The feature that stands out on this surface is an arginine on a target helix. Its long, positively charged side chain can pair with an acid, lie against a ring or accept a greasy neighbor. The starting binder, a 90-residue minibinder, does several of these at once.

The target is the asymmetrical bis(5'-nucleosyl)-tetraphosphatase from Candidatus Woesearchaeota archaeon, an enzyme that cleaves dinucleoside tetraphosphates.

Target sequence: MERYETSVGAVVINSQNKILLIFQRKARYWEFPKGHMEGQEDELLTMDREVKEETGIKSYELIKGFRYEINYSFEDLEDVVHKRVIFYLIRTDDPIRICIEHEKYAWVDYEDALRLVKYDEQREVLKRVNDFLRNSAK

Starting binder sequence: QIISSEEFKKFLKEGLVKIEDNKILVDKKLADSYEDNFAEALDSIFMLAVQYALGLDEEEVEEGEEGTFLTFDKEGDEYIFTVPNKKLKR

Predicted structure:
């Protein structure tokens, strides 16, 4: 049986353009804050809720012109799950308070982020953000 | 776990890993030498350093000790894990 899931999250950068990563306690890997769309939420409402819940961020600047979607599939028991994850780009200097599902967090530059994340799809997101930020400086 | 307790103790003896106050400092060349296993190596060193400094085994650390929530940073020739609001034991 096939089912479809959509998650929304954000690449979070600070005023020094360092990237926020959070570390999944059980699975032990670095990721961006994200989570499932609920009910009738739109993408931005989902991103806002999930970022606030997972990082304790209270305020941020949504950076216009960035939206990036990744797609992948995996098997879950007898189902094939087709997962779509949408990332926005936000900027904040708020203190971080991670939730219990995450063990630690890091503000890292782009090169370190590439080496810390586990999956190629995460590296695609990082490359897109880096290219976007470089082009926007023109 | 890609780093044994014996390797970790060697890294401490050689100054490649250091535990100072609330910080775990890891030599950049050591960490970088793990190449594609960079993230896994840093996590292994972090877990062993917390176990060593707090006197806990890995099971106790995973049971949610508040002192294991921290930041990750880099300065000079070192990667630095900072354990907030706790001093690590020596």

The structures and the effects below are all computed, by modelling each complex and judging its interface; none is measured.

The arginine is target R115. In the starting model, binder D32 forms a salt bridge with it, F38 packs on it and on neighboring L116, and Y79 hydrogen-bonds to it. Elsewhere, binder D43 pairs with target R28 and K104, while binder residues 70 and 72 join their backbones to that of target Y105. The starting binder is the first working design. Each trial changes the current working design, which is replaced only when a variant is predicted to improve on it.

## Trial 1: F38Q/L42K/K74Q

Q: On binder helix 3, F38 packs on target R115 and L116, and L42 grazes L116. On strand 3, K74 forms salt bridges with target D109 and D112. What happens when all three become polar, with K74 losing its charge?

A: The combination is predicted to be severely damaging, and the working design stays. The model no longer places the binder with confidence, so no new contacts can be read. A likely reason is the joint loss of greasy surface near L116 and of positive charge near the two aspartates; the trial cannot divide the blame.

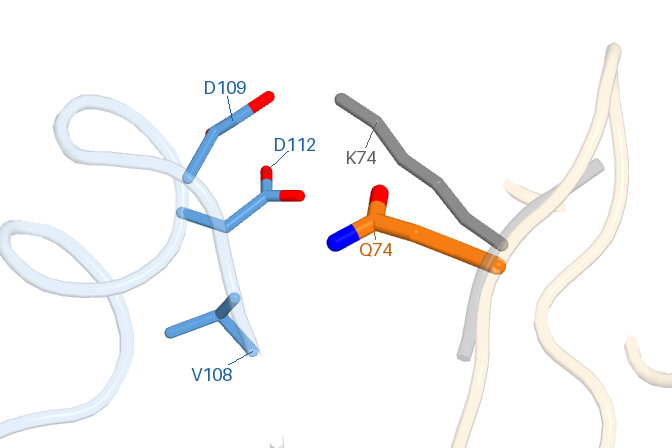
Close-up of K74Q near target V108, D109 and D112, with the variant laid onto the earlier design's pose; the old side chain is gray, the new one orange and the target's residues blue. Each close-up shows one of several predicted models, with close polar atoms joined by dashes; only those that persist from model to model count as bonds in the text.

## Trial 2: F69L

Q: F69 sits in a binder loop and packs on target I98. Does the mutation to leucine, greasy but without a ring, matter?

A: It is predicted to be tolerated, with binding about level, so the working design is unchanged. L69 keeps no lasting contact with the target. The contact with I98 probably contributes little here.

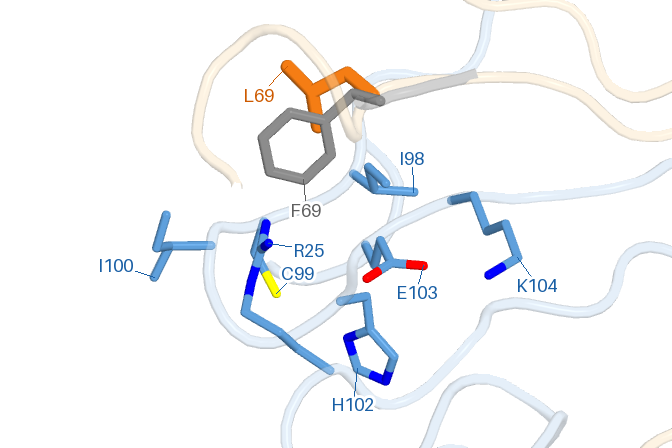
Close-up of F69L with target R25, I98, C99, I100, H102, E103 and K104.

## Trial 3: D43E

Q: D43, on helix 3, packs on target F23 and forms salt bridges with R28 and K104, though it also lies near the like-charged E103. Glutamate has the same charge and one more carbon. Is it an equal substitute?

A: No: the mutation is expected to reduce affinity, and D43 stays. E43 keeps every one of those contacts, but the binder shifts, and F69, F72 and F81 lose contacts with I98, Y105 and K104 respectively. The longer side chain may be what displaces the binder.

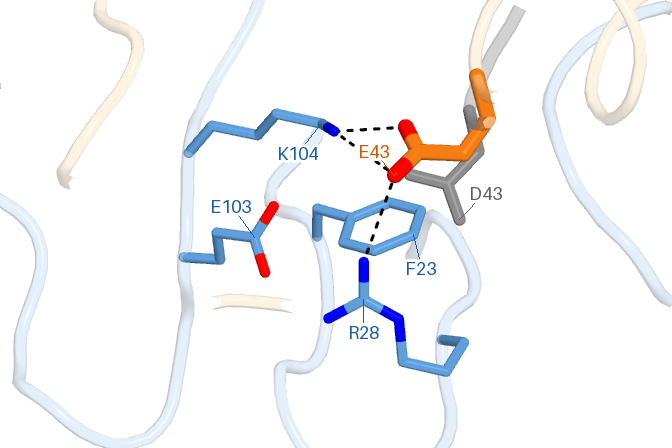
Close-up of D43E with target F23, R28, E103 and K104.

## Trial 4: F38W/L70H/K74Y

Q: F38 packs on target R115 and L116. L70, in a loop, packs on K104 and shares a backbone-to-backbone hydrogen bond with Y105. K74 pairs with D109 and D112. Can three ring-bearing side chains take over?

A: Together they are predicted to diminish binding greatly, and the working design carries on. No trustworthy placement of the binder emerges, so the new contacts are unknown. Tyrosine at 74 lacks the positive charge that the aspartates attract, which may contribute, but the three mutations are not separated.

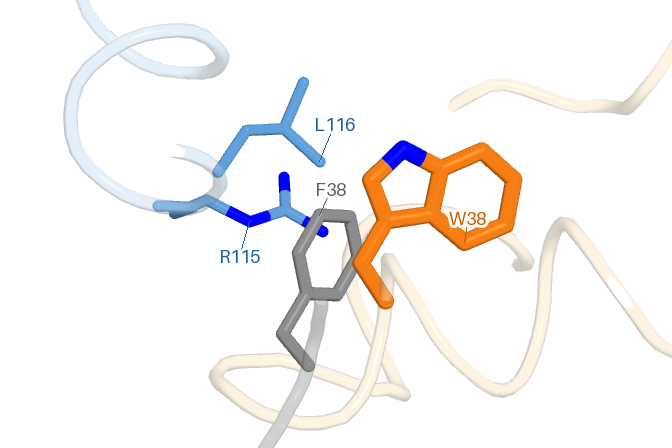
Close-up of F38W with target R115 and L116.

## Trial 5: D32Y/F38E/M47N

Q: D32, on helix 2, forms a salt bridge with target R115; F38 packs on R115 and L116; M47, on helix 3, packs on R28. What if the acid facing R115 moves from position 32 to 38, while M47 becomes a small polar residue?

A: A steep loss of affinity is expected, so the working design is kept. Y32 now packs on R115 and E38 forms a salt bridge with it, but N47 makes only slight contact with R28 and E103. The binder also shifts, and F69, L70 and T71 lose packing. Charge at 38 satisfies R115 but offers nothing greasy to L116, a possible part of the cost.

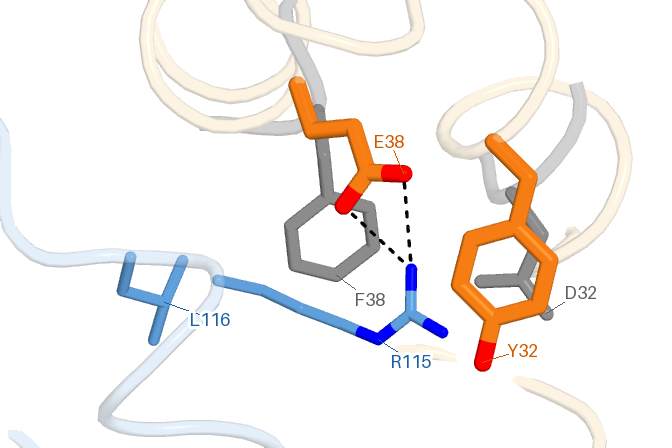
Close-up of F38E and D32Y with target R115 and L116.

## Trial 6: F38L/F46L/F72H

Q: F38 packs on target R115 and L116, and F46, on helix 3, brushes E103 and K104. F72, on strand 3, packs on A106, V108 and L116 and pairs its backbone with Y105. How much depends on these three rings?

A: The set is predicted to be highly damaging and is not adopted. The binder's position becomes uncertain, leaving no new contacts to interpret. Histidine is more polar than phenylalanine and may suit the greasy patch around V108 and L116 poorly, though either leucine could share the blame.

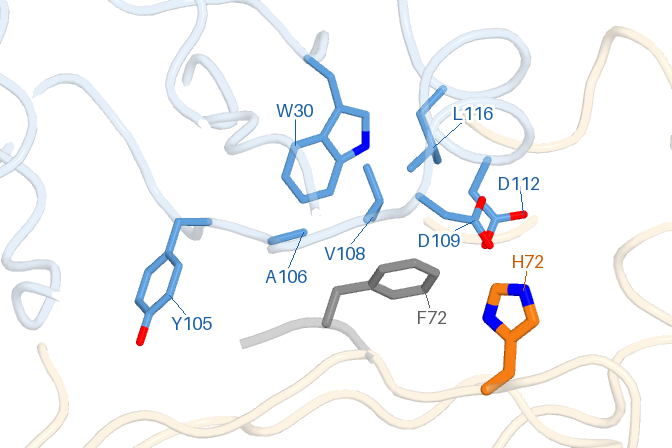
Close-up of F72H with target W30, Y105, A106, V108, D109, D112 and L116, with the variant laid onto the earlier design's pose.

## Trial 7: D43S

Q: D43 returns, with its salt bridges to target R28 and K104 and its packing on F23. Serine is small and polar but uncharged. Can it hold the site?

A: This single mutation is predicted to diminish binding drastically, and the working design keeps D43. The modelled complex loses its confident arrangement. Serine cannot form the two salt bridges, the most likely reason for the drop.

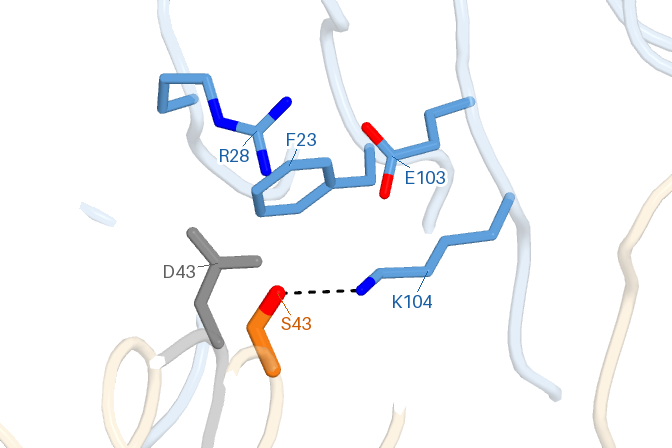
Close-up of D43S with target F23, R28, E103 and K104.

## Trial 8: Y79E

Q: Y79, on binder strand 4, hydrogen-bonds to target R115. Could a negatively charged glutamate do better beside an arginine?

A: It is predicted to be very damaging, so Y79 remains. With no dependable pose, it is unclear whether E79 reaches R115 at all. Charge matching alone would have favored the mutation, so the known contact does not explain the result; loss of the aromatic ring is one possibility.

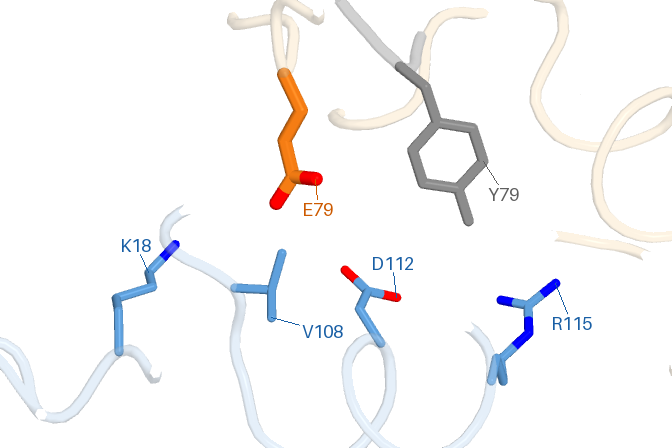
Close-up of Y79E with target K18, V108, D112 and R115, with the variant laid onto the earlier design's pose.

## Trial 9: T68S/L70P/F72Q

Q: T68, in a loop, lightly touches target R25 and E103. L70 packs on K104, F72 packs on A106, V108 and L116, and both pair their backbones with Y105. What follows from changing all three?

A: Affinity is expected to fall heavily, and the working design stands. The model gives no reliable contacts for the new residues. Proline lacks the backbone N–H of other residues and glutamine is polar, so both backbone pairing and greasy packing may suffer; the trial cannot rank them.

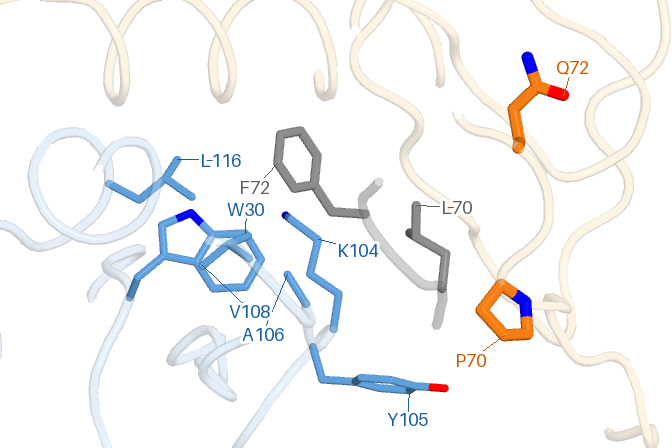
Close-up of F72Q and L70P with target W30, K104, Y105, A106, V108 and L116, with the variant laid onto the earlier design's pose.

## Trial 10: K74R

Q: K74 forms salt bridges with target D109 and D112. Arginine keeps the positive charge on a longer, broader side chain. Does the exchange matter?

A: It is predicted to boost binding, and K74R enters the working design. Yet the modelled R74 lies near like-charged target K18 instead of pairing with the aspartates. The binder shifts: E66 hydrogen-bonds to Y105, and T68 packs on K104 and pairs its backbone with Y105, while packing by F69 on I98, L70 on K104 and T71 on Y105 is lost. These contacts do not clearly explain the gain.

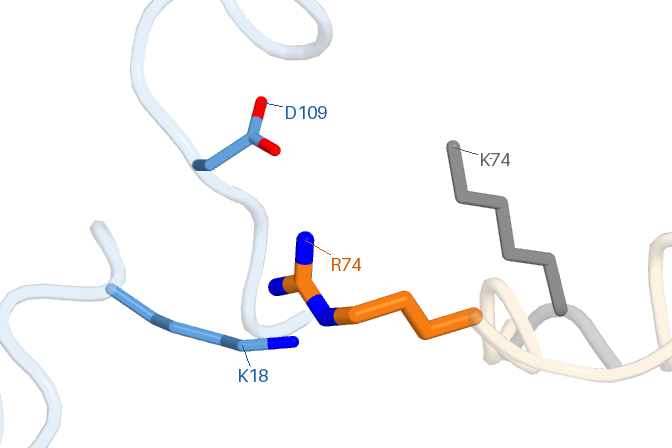
Close-up of K74R with target K18 and D109, with the old binder laid onto the new pose.

## Trial 11: F38H/A39R/E66M

Q: In the new working design, F38 still packs on target R115 and L116, A39 beside it packs on L116, and E66, in a loop, hydrogen-bonds to Y105. What do a histidine, an arginine and a methionine do there?

A: Together they are predicted to be severely damaging, and the working design is retained. The binder has no settled placement in the model. A large, positively charged residue at 39 would probably sit badly near R115 and L116, but its share is not isolated.

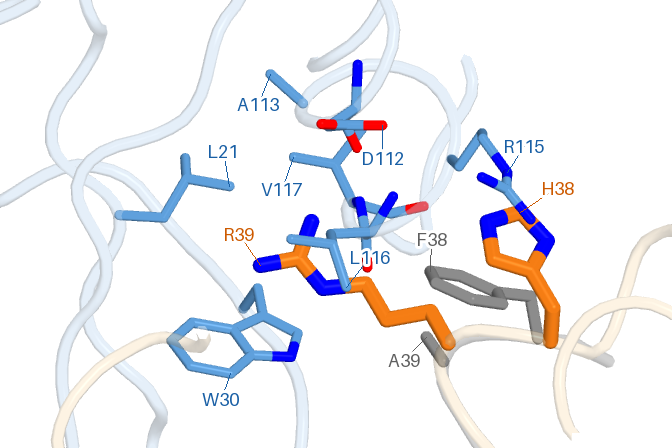
Close-up of A39R and F38H with target L21, W30, D112, A113, R115, L116 and V117, with the variant laid onto the earlier design's pose.

## Trial 12: M47K/E59S/V61A

Q: M47 packs on target R28, E59 has no steady contact, and V61 lightly touches R25. Does placing a lysine by R28, with two trims in the loop, upset the interface?

A: The mutations are predicted to be tolerated, leaving binding about even and the working design as it was. K47 still packs on R28 despite the like charge, S59 and A61 have no steady contact, and E66 loses its bond to Y105. Retained packing may offset the repulsion at 47.

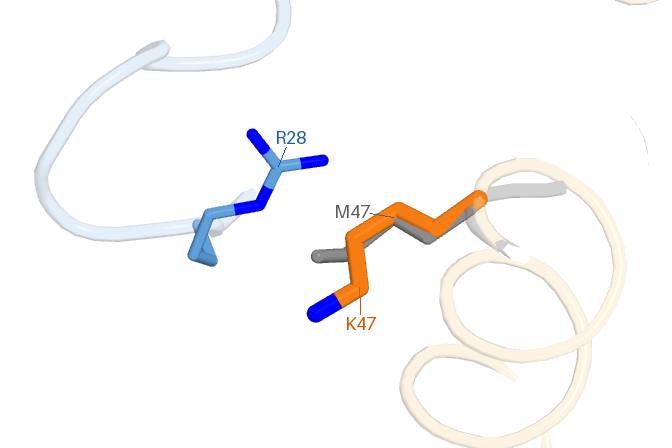
Close-up of M47K with target R28.

## Trial 13: F69Q

Q: Since the shift in trial 10, F69 packs on target Y105. Can a polar glutamine replace its ring?

A: Yes, with no real change in affinity expected; the working design keeps F69. Q69 both packs on and hydrogen-bonds to Y105. T68 gains a backbone pairing with E103, while E66 loses its bond to Y105. The new hydrogen bond may compensate for the lost ring.

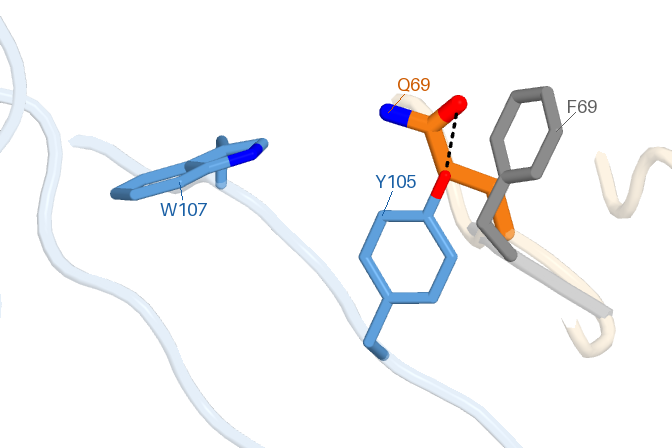
Close-up of F69Q with target Y105 and W107.

## Trial 14: L54E/E65Y/F69E

Q: L54, on helix 3, has no steady target contact, E65 lightly touches target R97, and F69 packs on Y105. What does this mix of two new acids and one new ring do?

A: It is predicted to diminish binding, so the working design is untouched. E54 remains without contact, Y65 hydrogen-bonds to R25 through its own backbone, and E69 still packs on Y105. The binder shifts; L70 gains packing on K104, but E66 loses its bond to Y105 and T68 its packing on K104. The contacts do not show which mutation is at fault.

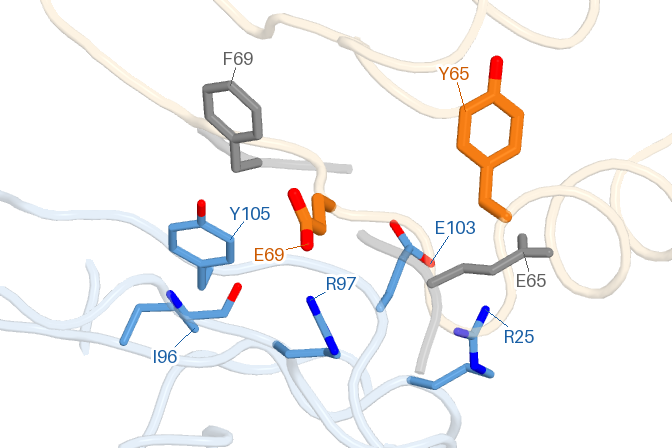
Close-up of F69E and E65Y with target R25, I96, R97, E103 and Y105, with the old binder laid onto the new pose.

## Trial 15: F72I

Q: F72 now packs on target V108, D112 and L116. Isoleucine is greasy but has no ring. Is that enough?

A: The mutation is predicted to be tolerated, neither helping nor hurting noticeably, and F72 stays. I72 packs only on D112, while L70 gains packing on L116. That neighboring contact may make up for some of the loss.

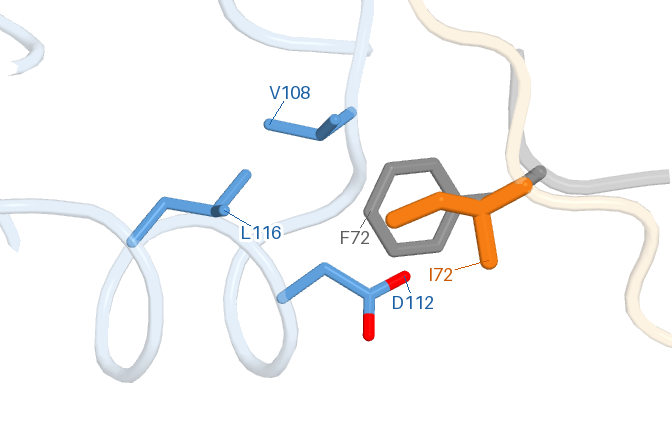
Close-up of F72I with target V108, D112 and L116.

## Trial 16: F38M/L70T/K86L

Q: F38 packs on target R115 and L116. L70 packs on W30 and pairs its backbone with Y105. K86, on helix 4, has no steady contact. How do a flexible greasy residue, a small polar one and a leucine fare in their places?

A: The trio is expected to enhance affinity and becomes part of the working design. M38 packs on R115, T70 packs on K104 and keeps the backbone pairing with Y105, and L86 stays without contact. The binder shifts: F69 gains packing on R97 and I98 and K28 comes near like-charged R115, while E66 and T68 lose contacts with Y105 and K104. Methionine keeps a greasy surface on R115, which may help, but no single mutation earns the credit.

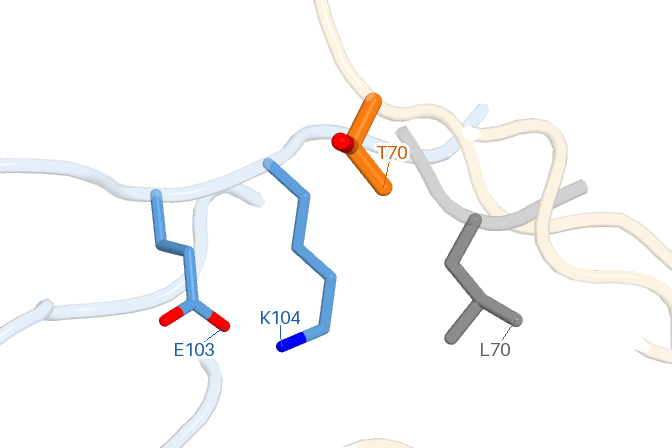
Close-up of L70T with target E103 and K104, with the old binder laid onto the new pose.

## Trial 17: F46Y

Q: F46, on helix 3, packs on target E103. Does tyrosine, which adds a hydroxyl to the ring, gain anything?

A: Binding is predicted to stay about the same, so the working design keeps F46. Y46 packs on E103 as before. The ring is preserved, and the hydroxyl finds no new partner in the model.

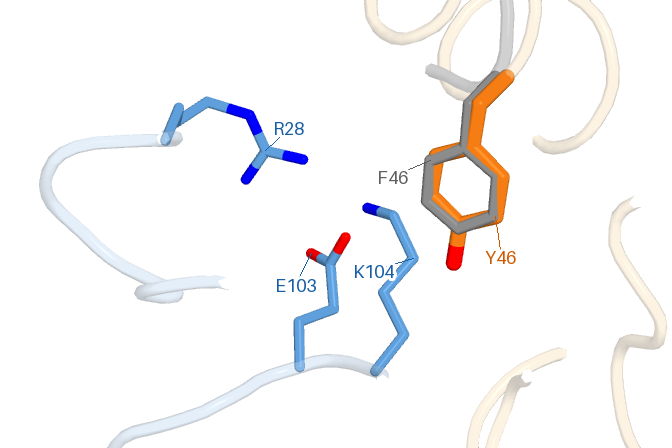
Close-up of F46Y with target R28, E103 and K104.

## The overall best

The best design is the one set in trial 16, carrying F38M, L70T, K74R and K86L. It is predicted to bind far more strongly than the starting binder. In its final model, R74 does form salt bridges with target D109 and D112.

Final binder sequence: QIISSEEFKKFLKEGLVKIEDNKILVDKKLADSYEDNMAEALDSIFMLAVQYALGLDEEEVEEGEEGTFTTFDREGDEYIFTVPNLKLKR

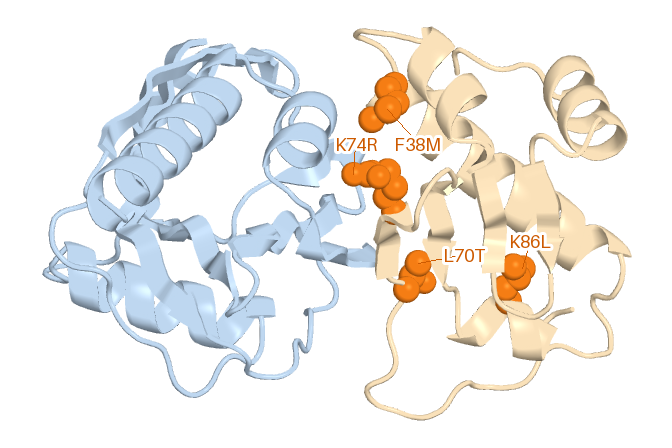
The whole final complex, with the target pale blue, the binder pale orange and the side chains that differ from the start shown as orange spheres.

## What this target wants from a binder

The predictions favor an aspartate at binder position 43, facing target R28 and K104. Serine there is far worse, and even glutamate, with the same charge, is worse. Both charge and length seem to matter.

At 74, near D109 and D112, they favor a positive charge, with arginine ahead of lysine. Uncharged residues there appear only in failed combinations. Y79 is best kept: glutamate is strongly disfavored even though R115 is close.

Around R115 and L116, a greasy residue at 38 looks sensible. Methionine belongs to a successful combination, but leucine and tryptophan appear in failed ones, as do polar and charged residues, so greasiness alone is no guarantee. A small residue at 39 is the cautious choice.

At 72, greasy side chains are favored: isoleucine matches phenylalanine, while histidine and glutamine appear only in failed sets. At 70, threonine keeps the backbone pairing with Y105 and belongs to a successful set; proline and histidine are doubtful.

Other positions are more forgiving. Position 69 accepts leucine or glutamine, 46 accepts tyrosine, and 47 accepts lysine alongside two loop changes. Above all, the predictions advise against removing the charge at 43 or changing several central contacts at once.